The target was a Ni,Fe-hydrogenase maturation factor from Archaeoglobaceae, possibly a single domain of the full protein.

Target sequence: MVVVIGVGNLILGDDGFGIHVIEKMKEMDEFRGIKIVDAMTNSAFLLEAMDGEDKAIIVDAMDIGQEGVGVFRFNPNVEDFPSDVMLSMHDLHFKDVIAMARGVYRLPEEIVIVGVRPRRVELSMELSEECERHVDEVIEIVKRELGL

The binder was a helical miniprotein of 94 residues.

Starting design: NRRLFFYALNELGKIKTKEASDELVKIVKDVAKGDDMDDKDKAGVIILVHGYLMANKDEEALEKVKEILEKNKDNPVIKKLLEAQEVTLEDLKQ

Structure prediction before any mutation:
């Protein structure tokens, strides 16, 4: 069905954005029954969460090349993922992870990545004011991607 | 436990020294030969290590991983991973 996946490191300021978003969603009644997974910064947990699902919605802090919120869509089974798109796991290029997984995992036909640009990556459990202001906007985007 | 293992492996992958790369390769070797982990978890380890070595552009370590996969390709999952790795290695040479 559909899974929502937060990616990030909660103790590194804005790098925890995806985790902050999914933790807030878990407290909201409108997401009751939605599969929500914390993948941390681990590509194995990310792949496990997506395995066998029809659609994955990934929330992450990443350089989206613009201000505000970016939304990216692709089918990992038939499309090359742009090599310059990175998740919080940017020591692992998402393209290389997906390329290795195609024959082994049942990847969803639709991946949606909802991203914001991090402003501060520092030892902190708090988001910058800029990223904090985008939390509700991102939740609304995820809600629309879920058809809610 | 499994979750702690993958957490530690992920943190090791972020360390960009020759010693860390050698340890990542050793882990792949142990996992590919062993019986203590199911095929999905073996795949997760190999994919995670491959991704870190690609990000570091560590061609020597990637070649060692390839050799390990070749020696263990009687496992169909490892054979598939080897085929996928060979395609991604072409990208590094450019």
């Amino acid at each position: 069905m559909v899974v929502v996946i937060g990616v990030g490191n909660l103790i590194l300021g804005d790098d925890g954005f995806g985790i902050h978003v999914i933790e807030k969603m878990k407290e909201m009644d409108e997401f009751r029954g939605i599969k929500i997974v914390d993948a941390m910064t681990n590509s194995a947990f990310l792949l496990e969460a997506m395995d066998g699902e029809d659609k994955a919605i990934i929330v992450d802090a990443m350089d989206i090349g613009q201000e505000g919120v970016g939304v990216f869509r692709f089918n990992p089974n038939v499309e090359d993922f742009p090599s310059d798109v990175m998740l919080s796991m940017h020591d692992l290029h998402f393209k290389d992870v997906i390329a290795m997984a195609r024959g082994v995992y049942r990847l969803p036909e639709e991946i949606v990545i909802v991203g914001v640009r991090p402003r501060r990556v520092e030892l902190s459990m708090e988001l910058s004011e800029e990223c904090e202001r985008h939390v509700d906007e991102v939740i609304e985007i995820v809600k629309r991607e879920l058809g809610l | 436990n499994r979750r702690l293992f993958f957490y530690a492996l992920n943190e090791l992958g972020k360390i960009k020294t020759k010693e860390a790369s050698d340890e990542l390769v050793k882990i792949v070797k142990d996992v590919a030969k062993g019986d203590d982990m199911d095929d999905k978890d073996k795949a997760g380890v190999i994919i995670l290590v491959h991704g870190y070595l690609m990000a570091n552009k560590d061609e020597e370590a990637l070649e060692k991983v390839k050799e390990i996969l070749e020696k263990n390709k009687d496992n169909p999952v490892i054979k598939k991973l080897l085929e996928a790795q060979e395609v991604t290695l072409e990208d590094l040479k450019q």

The site had two neighbouring parts. One ran from the target's Met40, Thr41 and Asn42 loop into a helix bearing Ala44, Phe45 and Glu48, and faced binder helix 1. The other, facing binder helices 3 and 5, included the target's Asp96, Val97, Met100 and Ala101, with Asp91, His93, Val104 and Tyr105 in flanking loops.

All structures and outcomes described here were computed, not measured. Each variant was built on the best design so far, called the template, and compared with it.

## Variant 1: Asp91Glu

The Asp91Glu variant, set against the starting template, was predicted to be an equivalent binder. This binder position, in helix 5, made no steady contact with the target with either side chain. The replacement kept the negative charge and added one methylene group, apparently with nothing to gain from the extra reach. The template was unchanged.

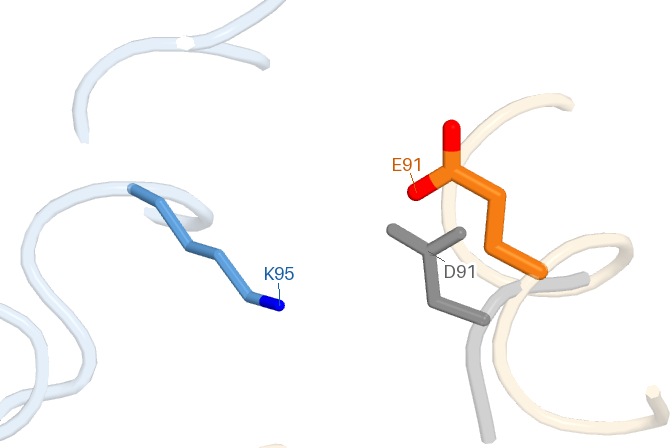
Binder Asp91Glu near the target's Lys95, with the old side chain in gray, the new one in orange and target residues in blue. These views use one predicted model apiece and draw its polar contacts as dashes; some don't hold up in repeat predictions, and the text doesn't count them.

## Variant 2: Lys80Ala and Thr88Glu

Together, Lys80Ala and Thr88Glu were expected to make the binder hold the target more tightly. In helix 5, Lys80 had hydrogen bonded to the backbone of the target's Gly103, whereas alanine only grazed Gly103 and Val104. Thr88 had hardly reached the target's Ala99, while glutamate lay against both Ala99 and Asp96.

The added packing may have outweighed the lost hydrogen bond and the approach of two negative charges, but neither replacement was tested separately. Both entered the template.

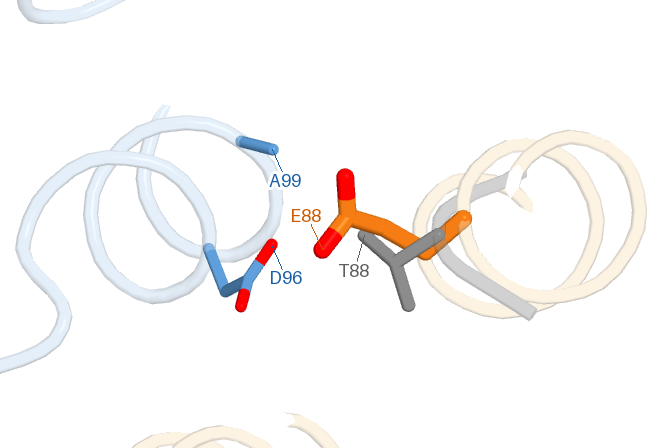
Binder Thr88Glu with the target's Asp96 and Ala99.

## Variant 3: Gly51Ala

Gly51Ala was expected to strengthen the complex. The glycine, in binder helix 3, had no steady contact, and the new methyl group lightly touched the target's His93, Asp96 and Val97. Elsewhere, binder Lys40 gained a backbone hydrogen bond to the target's Tyr105, while binder Ala43 lost its packing against the target's Val104.

Alanine favors a helix more than glycine does, so it may have steadied helix 3 as well as filling a little space. It was carried forward.

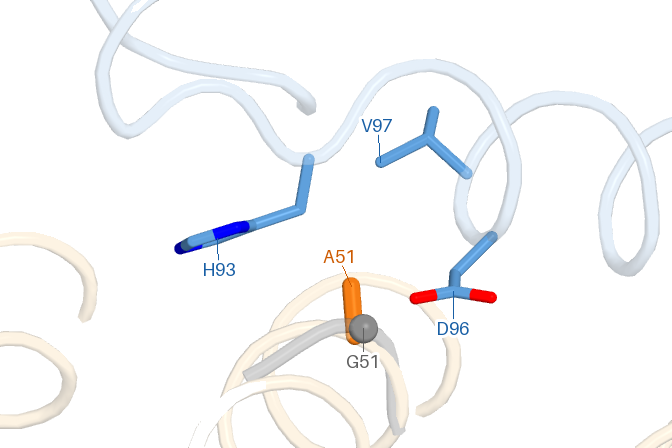
Binder Gly51Ala with the target's His93, Asp96 and Val97.

## Variant 4: Tyr52Met

For Tyr52Met, predicted affinity fell sharply. The tyrosine in helix 3 had rested against the target's His93, which methionine only brushed. Binder Asn10 also lost its packing against the target's Asn42. A flexible chain was probably a poor substitute for a flat ring beside this target loop, and the template kept tyrosine.

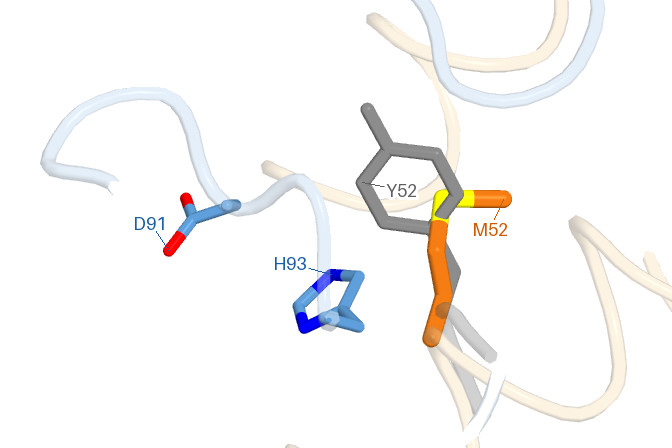
Binder Tyr52Met with the target's Asp91 and His93.

## Variant 5: Ile46Leu

The Ile46Leu change hurt modelled binding badly. Isoleucine in helix 3 had made only slight contact with the target's Met100, and leucine made no steady contact at all. So small a loss did not explain so large an effect. Moving the side chain's branch point may have disturbed the binder's own packing. The replacement was dropped.

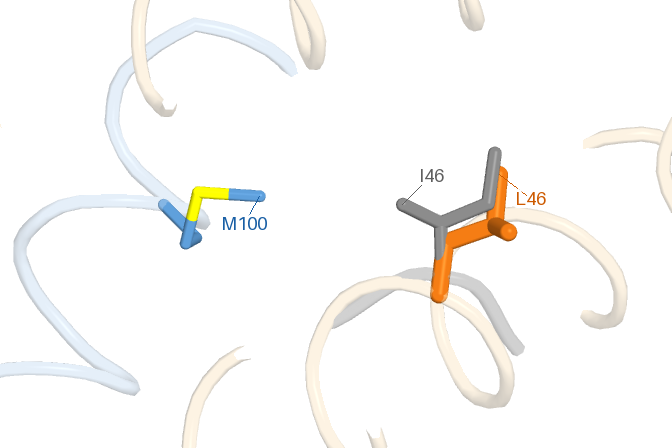
Binder Ile46Leu with the target's Met100.

## Variant 6: Leu81Met

Against the template, the Leu81Met variant was predicted to be a far weaker binder. Leucine in helix 5 had packed against the target's Met100 and Val104, but methionine kept only Met100. Both side chains are hydrophobic, which suggested that the branched shape of leucine mattered for spanning the two target residues. Leucine stayed.

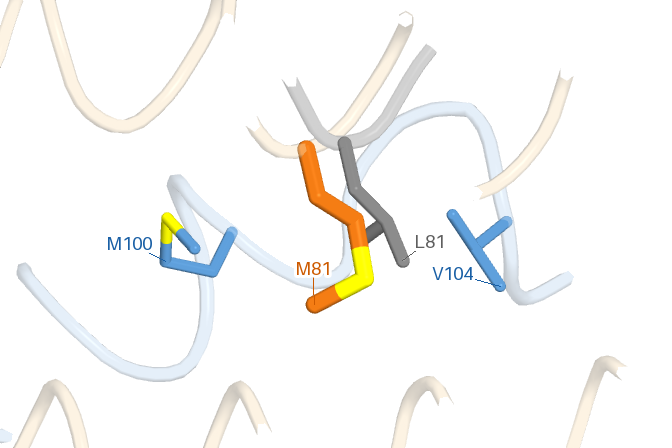
Binder Leu81Met with the target's Met100 and Val104.

## Variant 7: Met54Trp

Taken alone, Met54Trp looked likely, in the model, to bind less tightly than the template. Methionine in helix 3 had lain against the target's Asp96. Tryptophan kept that contact and added a hydrogen bond to it, and binder Arg3 gained one to the backbone of the target's Asp38.

However, binder Leu81 no longer packed against the target's Met100. The bulky ring may have shifted the interface, trading valuable hydrophobic contact for polar bonds. It was not kept.

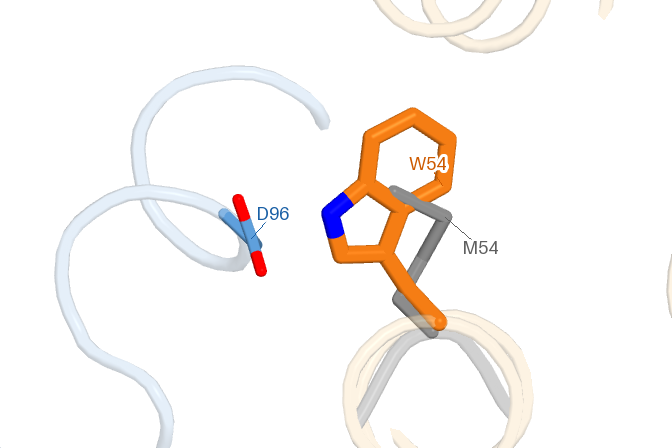
Binder Met54Trp with the target's Asp96.

## Variant 8: Arg3Ser and Ala84Phe

Arg3Ser with Ala84Phe was expected to weaken the complex greatly. In helix 1, arginine and serine each just touched the target's Phe45. In helix 5, Ala84 had contacted the target's Met100, while phenylalanine spread across Ala99, Met100, Arg102 and Gly103. Binder Ala43, Tyr52 and Ala80 also gained packing.

Helix 1, meanwhile, loosened. Its Phe6 lost a backbone hydrogen bond to the target's Asn42, Tyr7 left the target's Met40, and Asn10 lost its bond to the backbone of the target's Thr41. Gains on one side seemingly could not repay losses on the other, though either replacement could have been responsible. Neither was retained.

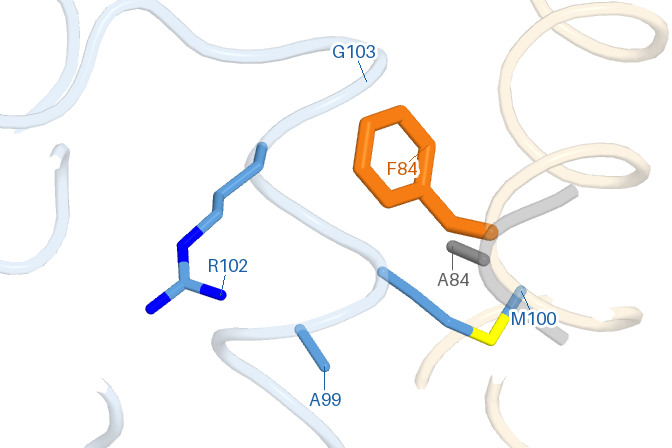
Binder Ala84Phe with the target's Ala99, Met100, Arg102 and Gly103.

## Variant 9: Lys14Arg

With Lys14Arg, predicted affinity stayed about level. Lysine in helix 1 had hydrogen bonded to the target's Thr41, whereas arginine formed a salt bridge with the target's Asp91. One polar interaction apparently replaced another of similar worth, and the template kept lysine.

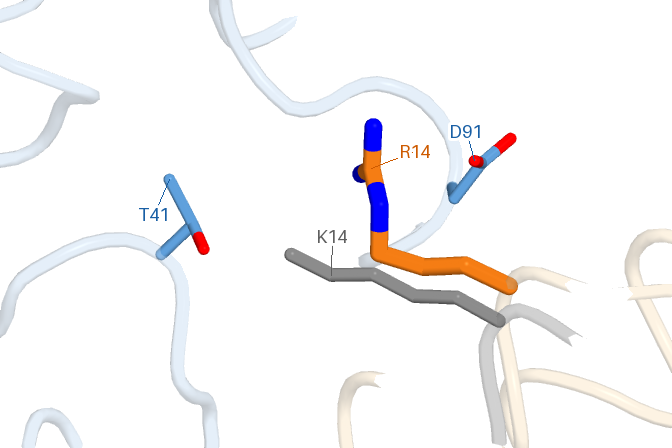
Binder Lys14Arg with the target's Thr41 and Asp91.

## Variant 10: Leu48Ala and Ala84Gln

The combination of Leu48Ala and Ala84Gln hurt computed binding. Leu48, in helix 3, had skimmed the target's Asn42 and Ser43, and alanine reached only Ser43. Glutamine at binder position 84 kept the contact with the target's Met100 and added Gly103. Binder Asn10 lost packing against the target's Asn42, as did binder Glu88 against the target's Asp96.

Both variants that enlarged Ala84 had fared poorly, hinting at limited room, but each carried a second replacement. This pair was also set aside.

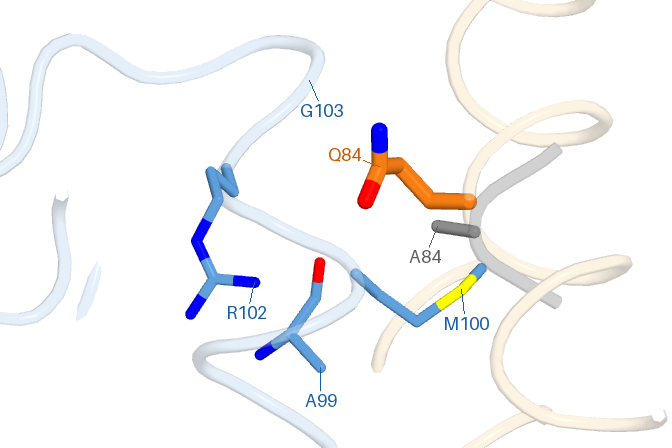
Binder Ala84Gln with the target's Ala99, Met100, Arg102 and Gly103.

## Variant 11: Leu48Met

The Leu48Met variant was predicted to bind about as well as the template. Methionine packed against the target's Asn42 and Ala44, where leucine had only glanced off Asn42 and Ser43. The fuller contact brought no clear benefit, perhaps because a more flexible side chain costs more to hold in place. The template stood.

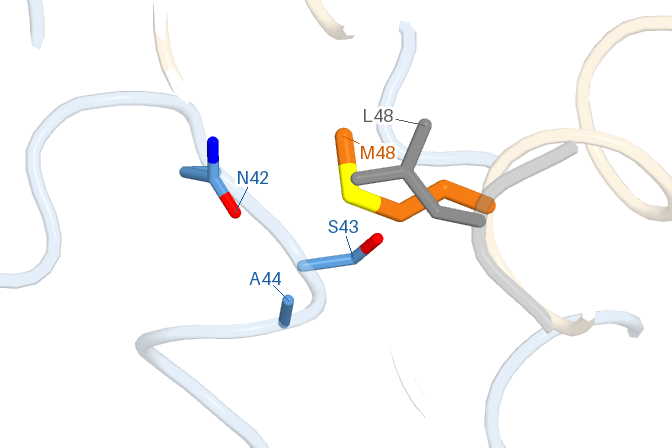
Binder Leu48Met with the target's Asn42, Ser43 and Ala44.

## Variant 12: Phe6Gln and Leu81Ala

With Phe6Gln and Leu81Ala together, the binder was expected to hold the target far less tightly. Phe6 had packed against the target's Ala44 and Phe45 and made a backbone hydrogen bond to Asn42, while Leu81 had covered the target's Met100 and Val104.

The variant could not be placed reliably on the target, so its contacts were unknown. Removing hydrophobic surface from both parts of the interface was a plausible cause, though the blame could not be divided. Both replacements were discarded.

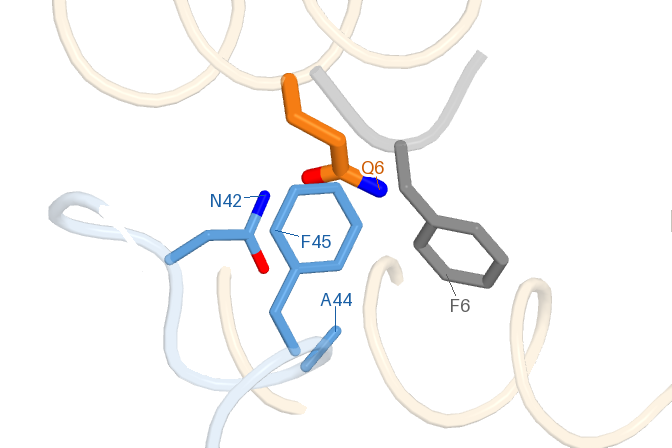
Binder Phe6Gln with the target's Asn42, Ala44 and Phe45.

## Variant 13: Ile47Val

Ile47Val was expected to weaken the complex substantially. Binder Ile47, in helix 3, had nestled among the target's Leu47, Val97, Met100, Ala101 and Tyr105. Valine, one carbon smaller, no longer reached Ala101 or Tyr105, and binder Glu88 lost its packing against the target's Asp96.

Binder Ala43 and Gly44 picked up contacts with the target's Tyr105, but these apparently did not make up for an underfilled hydrophobic pocket. Isoleucine remained.

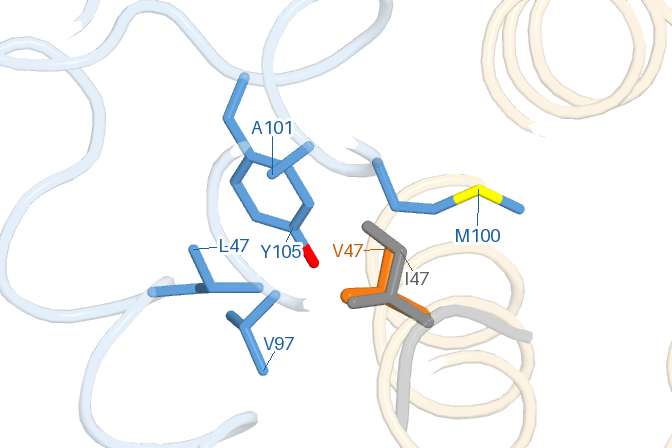
Binder Ile47Val with the target's Leu47, Val97, Met100, Ala101 and Tyr105.

## Variant 14: Leu81Arg

Leu81Arg sent predicted affinity steeply down. Leucine had fitted against the target's Met100 and Val104, but with arginine the model found no dependable arrangement of the complex. A long, charged side chain probably suited this nonpolar patch poorly. Since methionine had also fared badly, the position seemed to require the right shape as well as hydrophobicity. The template kept leucine.

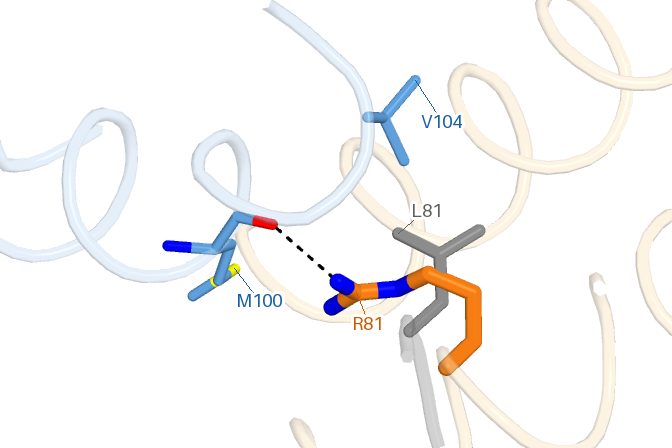
Binder Leu81Arg with the target's Met100 and Val104.

## Variant 15: Leu48Met and Gln85Asn

Pairing Leu48Met with Gln85Asn was very harmful to modelled binding. Met48 packed against the target's Ala44, replacing leucine's light contacts with Asn42 and Ser43. In helix 5, both Gln85 and the shorter asparagine touched the target's Met100, and binder Ala43 gained contact with the target's Val104.

These contacts did not explain the drop. Because Leu48Met alone had been about neutral, suspicion fell on Gln85Asn or on the combination, and asparagine is less favorable in helices than glutamine. Neither was adopted.

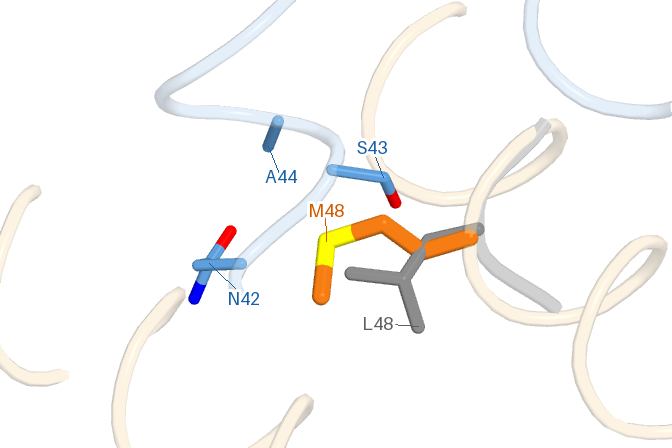
Binder Leu48Met with the target's Asn42, Ser43 and Ala44.

## Variant 16: Val45Leu

Compared with the template, the Val45Leu variant was predicted to be a similar binder. Neither side chain at this helix 3 position contacted the target steadily. The adjacent binder Gly44 gained a backbone hydrogen bond to the target's Tyr105, without evident benefit. Valine was retained.

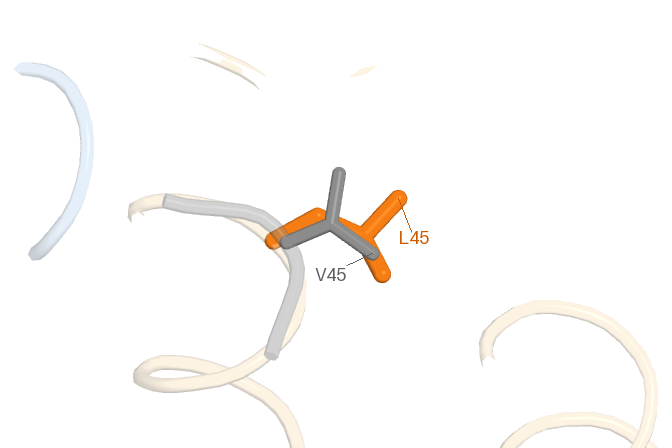
Binder Val45Leu, with no target residue close enough to be drawn.

## Variant 17: Tyr52His

On its own, Tyr52His was predicted to bind more tightly than the template. Tyrosine had leaned on the target's His93, whereas histidine packed against the target's Asp91 and hydrogen bonded to its backbone. Binder Arg3 also gained a hydrogen bond to the backbone of the target's Asp38.

Unlike methionine at this position, histidine preserved a flat ring, and its smaller, polar ring may have suited the loop better than tyrosine's. It joined the template.

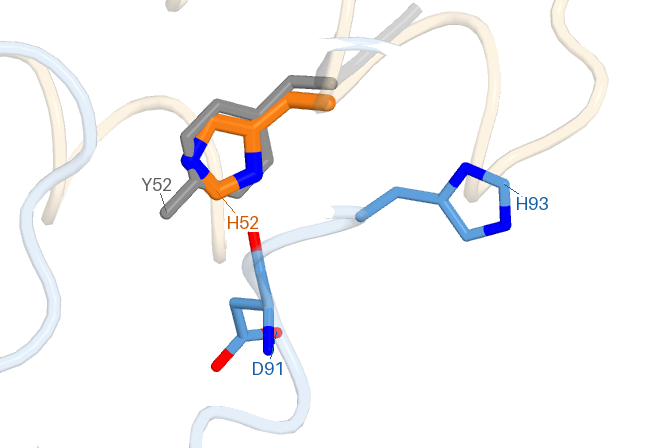
Binder Tyr52His with the target's Asp91 and His93.

## The final design

The best design carried Gly51Ala, Tyr52His, Lys80Ala and Thr88Glu. It was predicted to bind far better than the starting design, with a confidently modelled interface.

Final design: NRRLFFYALNELGKIKTKEASDELVKIVKDVAKGDDMDDKDKAGVIILVHAHLMANKDEEALEKVKEILEKNKDNPVIKALLEAQEVELEDLKQ

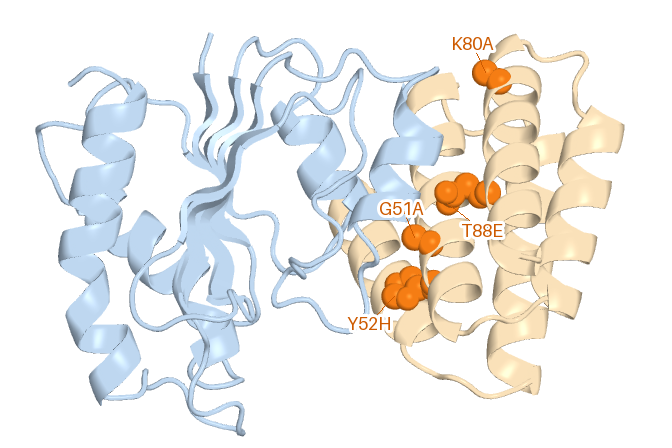
The whole final complex, with the target in pale blue, the binder in pale orange and side chains that differ from the start as orange spheres.

## What the predictions favored

The predictions favored closely fitted hydrophobic side chains around the target's Met100: binder Ile47 in the pocket extending to Ala101 and Tyr105, and binder Leu81 reaching Val104. On the other side, the final design kept Phe6, Tyr7 and Asn10 against the target's Met40 to Phe45 stretch, although their individual contributions were never isolated. Binder Arg2 and Lys40 supplied positive charges for the target's Glu48 and Asp51.

Near the target's Asp91 to Val97 stretch, the models preferred alanine at binder position 51 and a ring, best of all histidine, at 52. Ala80 and Glu88 were favored as a pair, while binder positions 14, 45, 48 and 91 tolerated conservative replacements.

The predictions argued against shortening binder Ile47, altering Ile46 or Leu81, and placing tryptophan at 54 or methionine at 52. Less certainly, they discouraged enlarging Ala84 or shortening Gln85. New contacts often brought no predicted gain, especially when established ones were lost.